# Antibody substitutions against a bacterial OmpA family protein

Target, a bacterial OmpA family protein: MKPDGAKILDRLVEFLNQNPDKRVELEGHADWIGTEKYNQGLSERRAASVRNYLVKKGINLNRITTRGFGELKPIADNKTREGRAKNRRVEVKVR

Starting antibody Fv (heavy chain H:, light chain L:, each numbered sequentially; target residues take no prefix): VH: QVQLVETGGGLVQPGGSLRLSCEASEITLSKYEMTWVRQAPGKGLEWVSLIDEDGNTYLSDSLKGRFTVSRDNSKNTMNLEMNSLRAGDTAVYYCARLGGPNPRIIDVWGQGTTVTVSS VL: AIQLTQSPSSLSASVGDRVTITCQATHDLYTEFNWYQQKPGKAPKLLIYDADSLHTGVPSRFSGSGFGTTFTFTISSLQPEDIATYFCHQSYDSEQIFGPGTKVEIK

In silico complex, binder last:
Amino acid sequence: MKPDGAKILDRLVEFLNQNPDKRVELEGHADWIGTEKYNQGLSERRAASVRNYLVKKGINLNRITTRGFGELKPIADNKTREGRAKNRRVEVKVR
Amino acid sequence: QVQLVETGGGLVQPGGSLRLSCEASEITLSKYEMTWVRQAPGKGLEWVSLIDEDGNTYLSDSLKGRFTVSRDNSKNTMNLEMNSLRAGDTAVYYCARLGGPNPRIIDVWGQGTTVTVSS
Amino acid sequence: AIQLTQSPSSLSASVGDRVTITCQATHDLYTEFNWYQQKPGKAPKLLIYDADSLHTGVPSRFSGSGFGTTFTFTISSLQPEDIATYFCHQSYDSEQIFGPGTKVEIK
């Protein structure tokens, strides 16, 4: 069973509330369908959607950075439907 | 006001072919991703194909091998070539623009053209 | 491939009622999710984009919400002109997948 992304982010909110000195970097990614310019913009918007969720839940904006990598950092084979699904993601880096 | 107008629908026998055209006014089609979406009588919306700004084409897995999408920039039209038609292809075919507030959101639809596959 | 389910498949409500429609996705779509209205004999019309943003010219009685796999669409006070079928739509990947639709009627 695949966990709900909102539930995962709610756990991140709880962690950040308990650790006020921690910051988070949100890294957006896309699969390779479409142009690189399109996918750069998409990956940035995807990261921003997660940031907006955290801010709505009370995390201060100055604790959050976002960055889009477009299609340029795949973690799975873009030639398969399943690989492309894995590449469409936001990675969370806690500092 | 941006308008999309589909033409080329009609009655065709199973196994036949048909070519749909989508003509745009007040926009240049090659600056947008464009899509075909169909709707069988009484049914929901089913994606058919997409052509991106660079002219790359993508088709629904269920229709590959039978349909081809293309764009003619000199006429500002998008076309759908439909071959080996079956009863299940009976539908209203809409052309549509992806864009507006964000890419990949359909913000302009044509009125649709009806394809009926019947013996 | 991403699959969308939509409930209810149909509903009947009185003018002034609050109407809620829910879509579920098989994949985390973040907020890349949209809602369309289709009246009989007409092309679909965009109402809500990016889960909760109201498209230009759409009455404020329409709203949306959601993140991830569950998205809701609400008409706060149903009007006679809102008789239509409502479709959810994902814009997460290049495949333009729609939900099966919810037919809304007036009692």
């Amino acid at each position: 069973m695949k966990p709900d992304g909102a539930k995962i982010l709610d756990r991140l909110v709880e962690f950040l509330n308990q650790n006020p000195d921690k910051r988070v970097e949100l890294e957006g990614h896309a699969d390779w369908i479409g142009t690189e310019k399109y996918n750069q913009g998409l990956s940035e918007r995807r990261a921003a959607s997660v940031r907006n969720y955290l801010v709505k839940k009370g995390i201060n904006l100055n604790r959050i950075t976002t960055r889009g990598f477009g299609e340029l950092k795949p973690i799975a084979d873009n030639k398969t439907r399943e690989g492309r699904a894995k590449n469409r993601r936001v990675e969370v880096k806690v500092r | 006001q941006v308008q999309l107008v589909e033409t080329g629908g009609g009655l065709v026998q199973p196994g036949g072919s048909l070519r749909l055209s989508c003509e745009a006014s007040e926009i240049t089609l090659s600056k947008y991703e464009m899509t075909w979406v169909r709707q069988a009588p009484g049914k929901g919306l089913e994606w058919v194909s997409l052509i991106d700004e660079d002219g790359n084409t993508y088709l629904s897995d269920s229709l590959k091998g039978r349909f081809t999408v293309s764009r003619d920039n000199s006429k500002n039209t998008m076309n759908l070539e439909m071959n080996s038609l079956r009863a299940g292809d009976t539908a209203v075919y809409y052309c549509a623009r992806l864009g507006g507030p964000n890419p990949r959101i359909i913000d302009v639809w044509g009125q649709g053209t009806t394809v009926t596959v019947s013996s | 491939a991403i699959q969308l389910t939509q409930s209810p498949s149909s509903l009947s409500a009185s003018v002034g009622d609050r109407v809620t429609i829910t879509c579920q996705a098989t994949h985390d779509l973040y907020t890349e999710f949209n809602w369309y209205q289709q009246k009989p004999g007409k092309a679909p019309k965009l109402l809500i984009y990016d889960a909760d943003s109201l498209h230009t010219g759409v009455p404020s009685r329409f709203s949306g919400s959601g993140f991830g796999t569950t998205f809701t669409f609400t008409i706060s006070s149903l009007q006679p002109e809102d008789i239509a079928t409502y479709f959810c739509h994902q814009s997460y990947d290049s495949e333009q997948i729609f939900g099966p639709g919810t037919k809304v009627e007036i009692k």

Every structure and outcome here is a model's prediction, plausible but untested by experiment.

## The heavy-chain loops

What does H:G99S do in CDR-H3?

Result: Predicted binding is much weaker than for the starting design, which remains the incumbent. H:G99 has no steady contact with the target, and the serine mutant cannot be placed reliably, so contacts do not explain the loss. The loop may need the backbone freedom or small size of glycine.

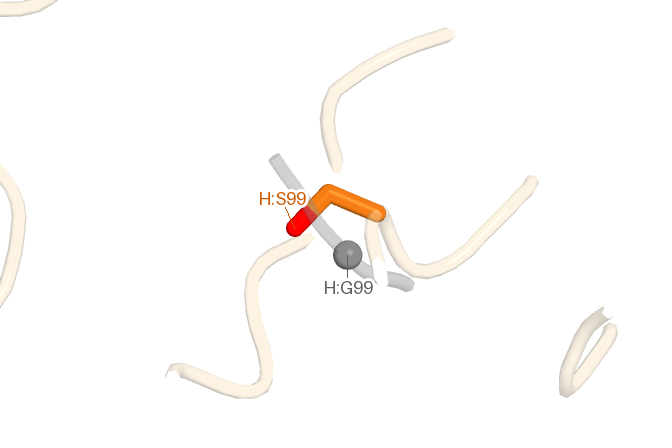
H:G99S, with no target residue near enough to draw; close-ups show the old side chain in gray, the new in orange and target residues in blue. The close-ups each come from a single predicted structure, whose polar contacts are dashed; the text follows the consensus of the predictions, so the two can differ.

How does H:Y58K fare in CDR-H2?

Result: The substitution is predicted to destabilize the complex greatly and is dropped. H:Y58 rests against I33 in a target loop, whereas the lysine mutant has no dependable pose. A flexible, charged chain is probably a poor replacement for an aromatic face beside this hydrophobic residue.

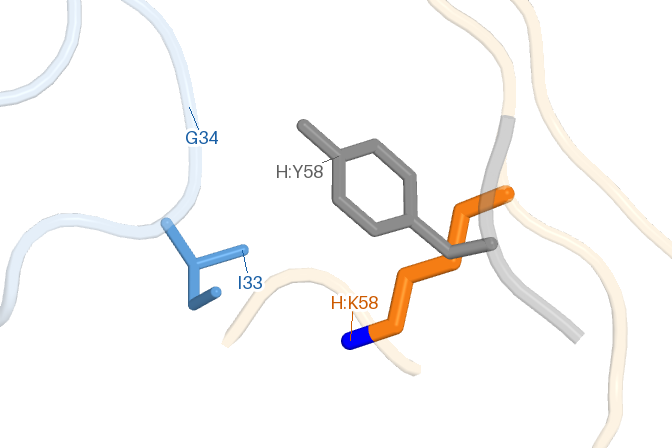
H:Y58K with target residues I33 and G34.

What happens with H:P103H in CDR-H3?

Result: Predicted binding is reduced, and the incumbent stays. The proline lies against the helical target residues Y38 and R45, while histidine makes no steady contact. Elsewhere, H:D54 meets T35, H:Y58 hydrogen-bonds to the G34 backbone and L:T31 to S49, but framework residue L:F67 loses V50. The larger ring may fit poorly beside the helix.

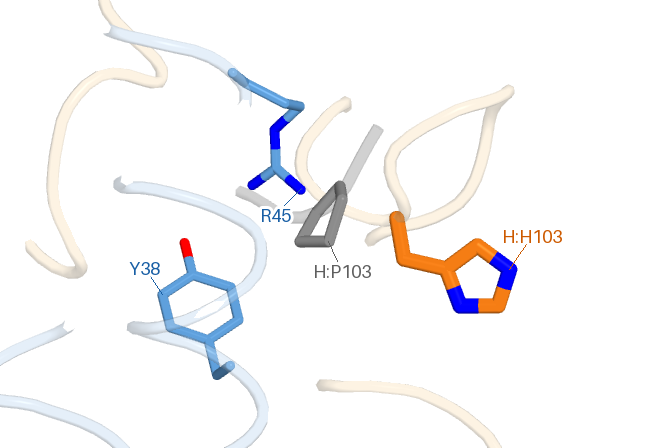
H:P103H with target residues Y38 and R45.

What is the effect of H:D54I in CDR-H2?

Result: Predicted binding is far weaker, so aspartate is kept. H:D54 only grazes T35 in the target loop, and the mutant's position on the target is uncertain. So light a contact hardly explains the loss; a branched, hydrophobic side chain may disturb the antibody's own loop.

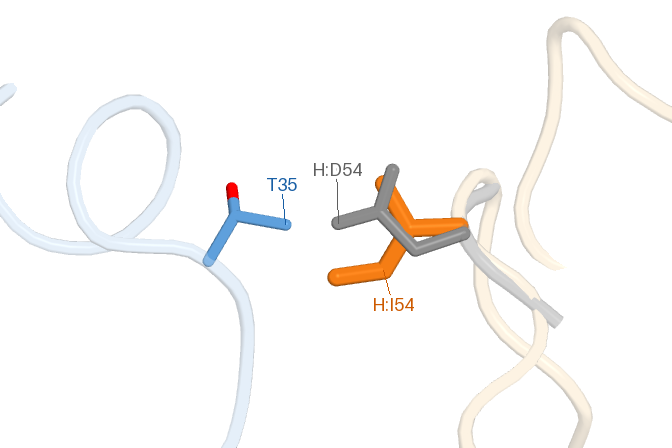
H:D54I overlaid on the incumbent's pose, with target residue T35.

How does the complex respond to H:R104Y in CDR-H3?

Result: Predicted binding is sharply reduced, and the substitution is discarded. H:R104 both lies against Y38 and hydrogen-bonds to it, while the tyrosine mutant yields no trustworthy pose. Arginine's flexible reach and hydrogen-bond donors probably serve this site in a way that a rigid ring cannot.

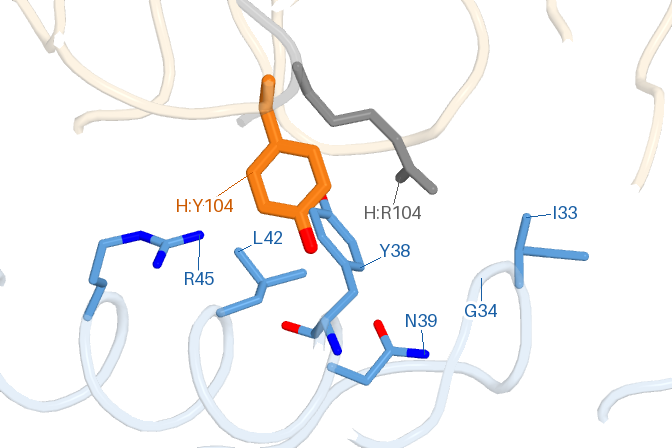
H:R104Y overlaid on the incumbent's pose, with target residues including I33, Y38 and R45.

## The light-chain loops

What does L:S94G do in CDR-L3?

Result: Predicted binding is essentially unchanged, and the incumbent is retained. Serine and glycine both just brush I33. Elsewhere, H:R104 gains a hydrogen bond to N39, L:E32 presses against R46 and L:T69 meets D4, while L:Y30 loses its packing with R46. The serine side chain appears to contribute little.

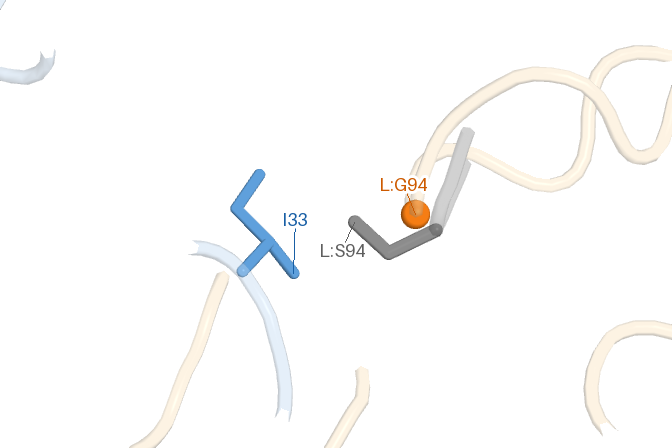
L:S94G with target residue I33.

How does L:Y30M fare in CDR-L1?

Result: The substitution is predicted to destabilize the complex and is not adopted. L:Y30 sits against R46 and V50 in a helix and R89 and V90 in a strand, and it hydrogen-bonds to the V90 backbone. No reliable pose emerges with methionine. It can offer hydrophobic surface, but it lacks the flat ring and hydroxyl that probably anchor tyrosine here.

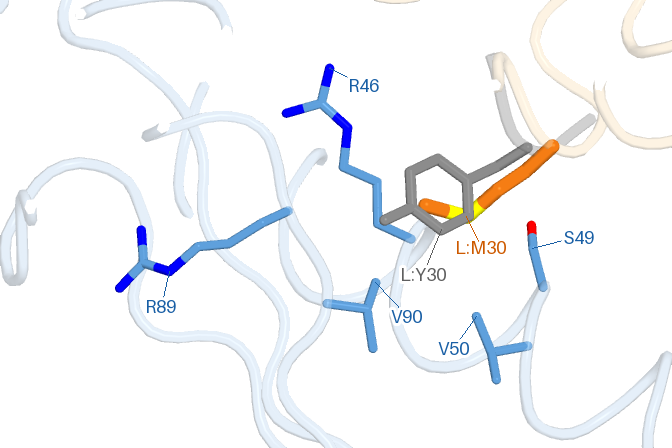
L:Y30M with target residues R46, S49, V50, R89 and V90.

What about L:Y30V at the same position?

Result: Predicted binding is much weaker than the incumbent's, so tyrosine stays. The valine mutant cannot be positioned with confidence either. Its short side chain presumably cannot span the space from R46 and V50 to the strand, and it has no polar group to offer the V90 backbone.

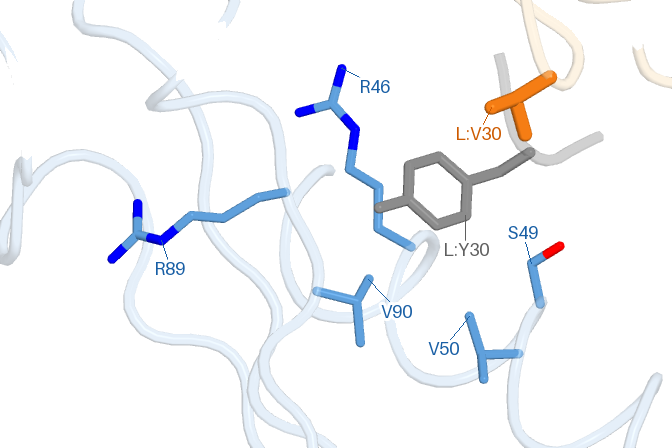
L:Y30V with target residues R46, S49, V50, R89 and V90.

What follows from L:D93Y in CDR-L3?

Result: Predicted binding is greatly reduced, and the incumbent holds. L:D93 nestles against R88 in a target loop and forms a salt bridge with it; the mutant has no settled pose. Tyrosine removes the negative charge and adds bulk, either of which could spoil the pairing.

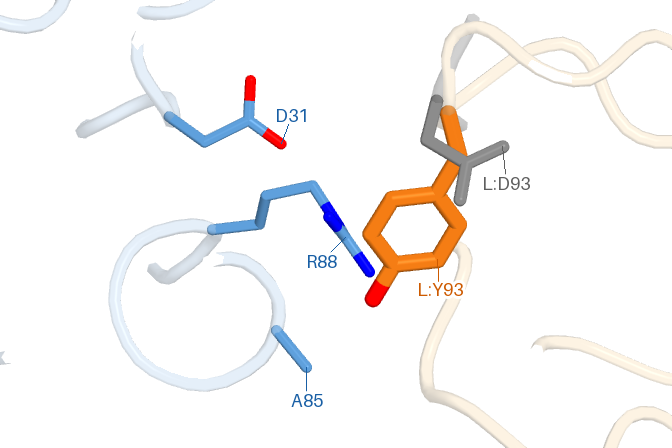
L:D93Y overlaid on the incumbent's pose, with target residues D31, A85 and R88.

What is the effect of L:E32W in CDR-L1?

Result: This substitution is predicted to destabilize the complex severely and is set aside. L:E32 forms a salt bridge with R46, which L:Y30 and L:Y92 also touch. The model finds no convincing placement for the mutant. A large, neutral indole probably crowds this shared site while leaving the arginine without its acidic partner.

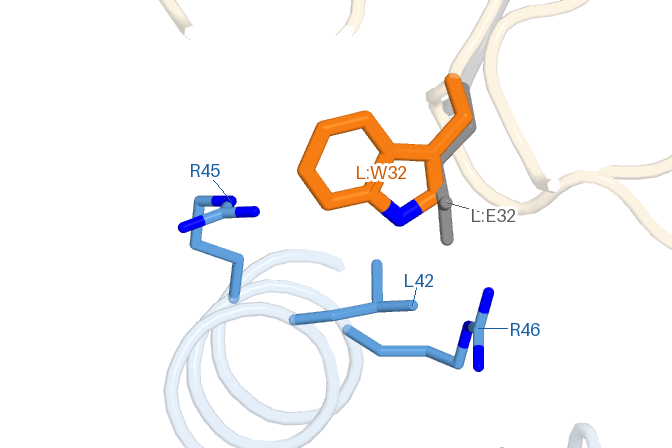
L:E32W overlaid on the incumbent's pose, with target residues L42, R45 and R46.

How does L:Y30H compare with the incumbent?

Result: Predicted binding is far weaker, and L:Y30 is again retained. The mutant's pose is too uncertain to show whether any contact with R46, V50, R89 or V90 survives. Histidine is aromatic and can hydrogen-bond, but it is shorter and more polar than tyrosine. Together with methionine and valine, it suggests that the site needs tyrosine's combination of broad ring and far-reaching hydroxyl.

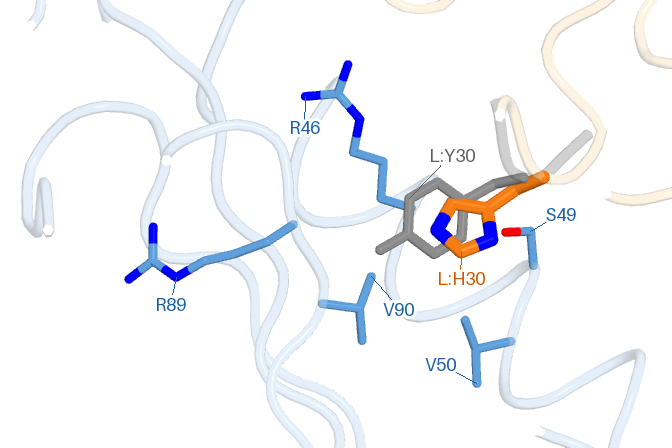
L:Y30H with target residues R46, S49, V50, R89 and V90.

## CDR-H3 beside Y38 and R45

What happens with H:R104F?

Result: Predicted binding is heavily reduced, so arginine remains. Phenylalanine cannot reproduce the side-chain hydrogen bond to Y38, and the mutant gives no dependable pose. Since tyrosine fares similarly despite its hydroxyl, the likely requirement is arginine's shape, charge or hydrogen-bonding geometry.

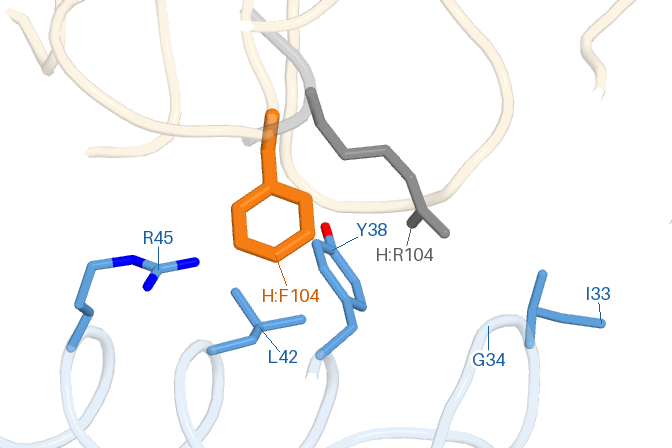
H:R104F overlaid on the incumbent's pose, with target residues including I33, Y38 and R45.

What does H:P103S do?

Result: Predicted binding is improved, and this mutant becomes the incumbent. Proline's packing with Y38 and R45 gives way to a hydrogen bond between the H:S103 backbone and Y38. In CDR-H2, H:D52 now meets G34, H:D54 meets T35 and H:Y58 hydrogen-bonds to the G34 backbone.

The latter two contacts also appear with H:P103H, so they are unlikely to explain the gain alone. Both replacements free the backbone from proline's ring, but perhaps only serine is small enough to let it settle against Y38.

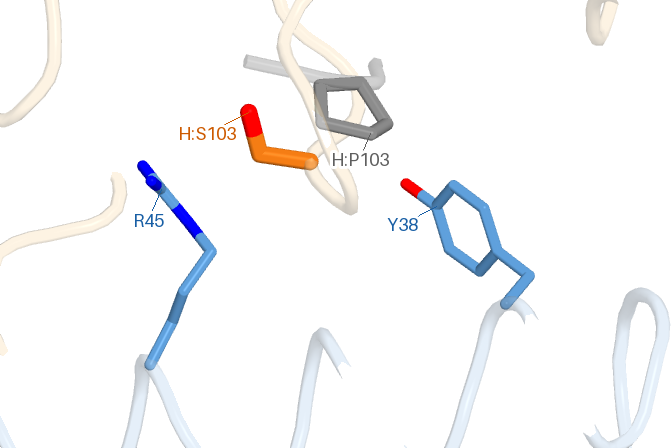
H:P103S with target residues Y38 and R45.

How does H:P101T fare, two residues away?

Result: Predicted binding is about the same as for the H:P103S incumbent, and the substitution is not carried forward. Proline and threonine each make only glancing contact with R45. Neither the proline ring nor the threonine hydroxyl seems to offer an advantage here.

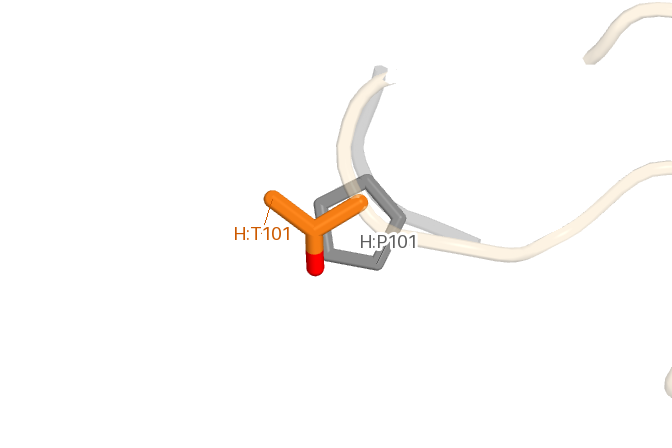
H:P101T, with no target residue near enough to draw.

## CDR-L1 beside S49

What is the effect of L:T31S?

Result: The substitution is predicted to stabilize the complex, and it joins H:P103S in the new incumbent. Threonine sits against S49 in the target helix, whereas serine only skims it. This reduced contact does not itself explain the gain. Removing a methyl group may ease the fit between the neighboring anchors L:Y30 and L:E32.

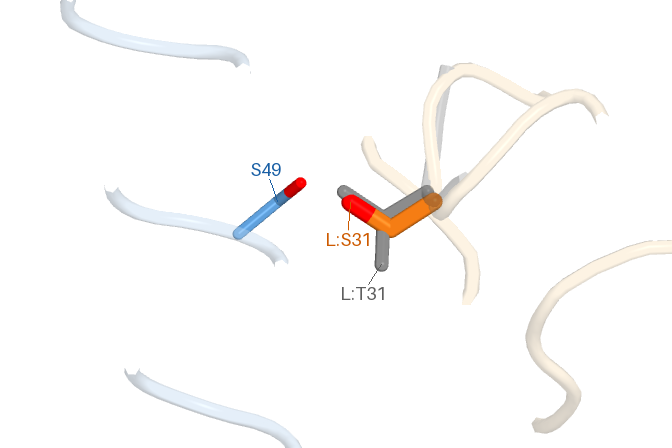
L:T31S with target residue S49.

## The whole complex

The best design overall carries H:P103S and L:T31S. Its predicted binding is much stronger than that of the starting design, and its interface is modelled with confidence.

Its sequence: VH: QVQLVETGGGLVQPGGSLRLSCEASEITLSKYEMTWVRQAPGKGLEWVSLIDEDGNTYLSDSLKGRFTVSRDNSKNTMNLEMNSLRAGDTAVYYCARLGGPNSRIIDVWGQGTTVTVSS VL: AIQLTQSPSSLSASVGDRVTITCQATHDLYSEFNWYQQKPGKAPKLLIYDADSLHTGVPSRFSGSGFGTTFTFTISSLQPEDIATYFCHQSYDSEQIFGPGTKVEIK

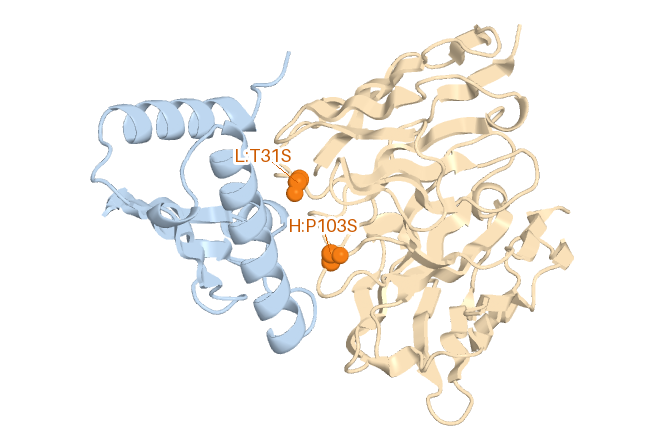
The final complex, with the target in pale blue, the binder in pale orange and side chains that differ from the start as orange spheres.

## What this target wants from a binder

The predictions favor tyrosine at L:Y30, filling the space among R46, V50, R89 and V90 and hydrogen-bonding to the strand backbone. They also favor acidic partners for the target's arginines: L:E32 for R46 and L:D93 for R88, even though the latter sits near the like-charged D31. On the heavy chain, they favor an aromatic H:Y58 against I33 and arginine at H:R104 against Y38.

Other contacts in the final model are untested by substitution. H:D61 and L:E95 form salt bridges with R81, L:D50 with R45 and L:D52 with K56. L:Y92 engages R46 and R88, while L:F67 covers a hydrophobic patch of A6, L9, V50 and Y53.

Next to the anchors, the predictions favor small serines at H:S103 and L:S31, while L:S94G and H:P101T make little difference. They argue against replacing L:Y30 with methionine, valine or histidine, putting lysine at position H:58 or histidine at H:103, and trading the charged anchors for aromatic rings. They also favor keeping H:G99 and H:D54, where substitution is predicted to be very costly despite little or no contact with the target in the starting design.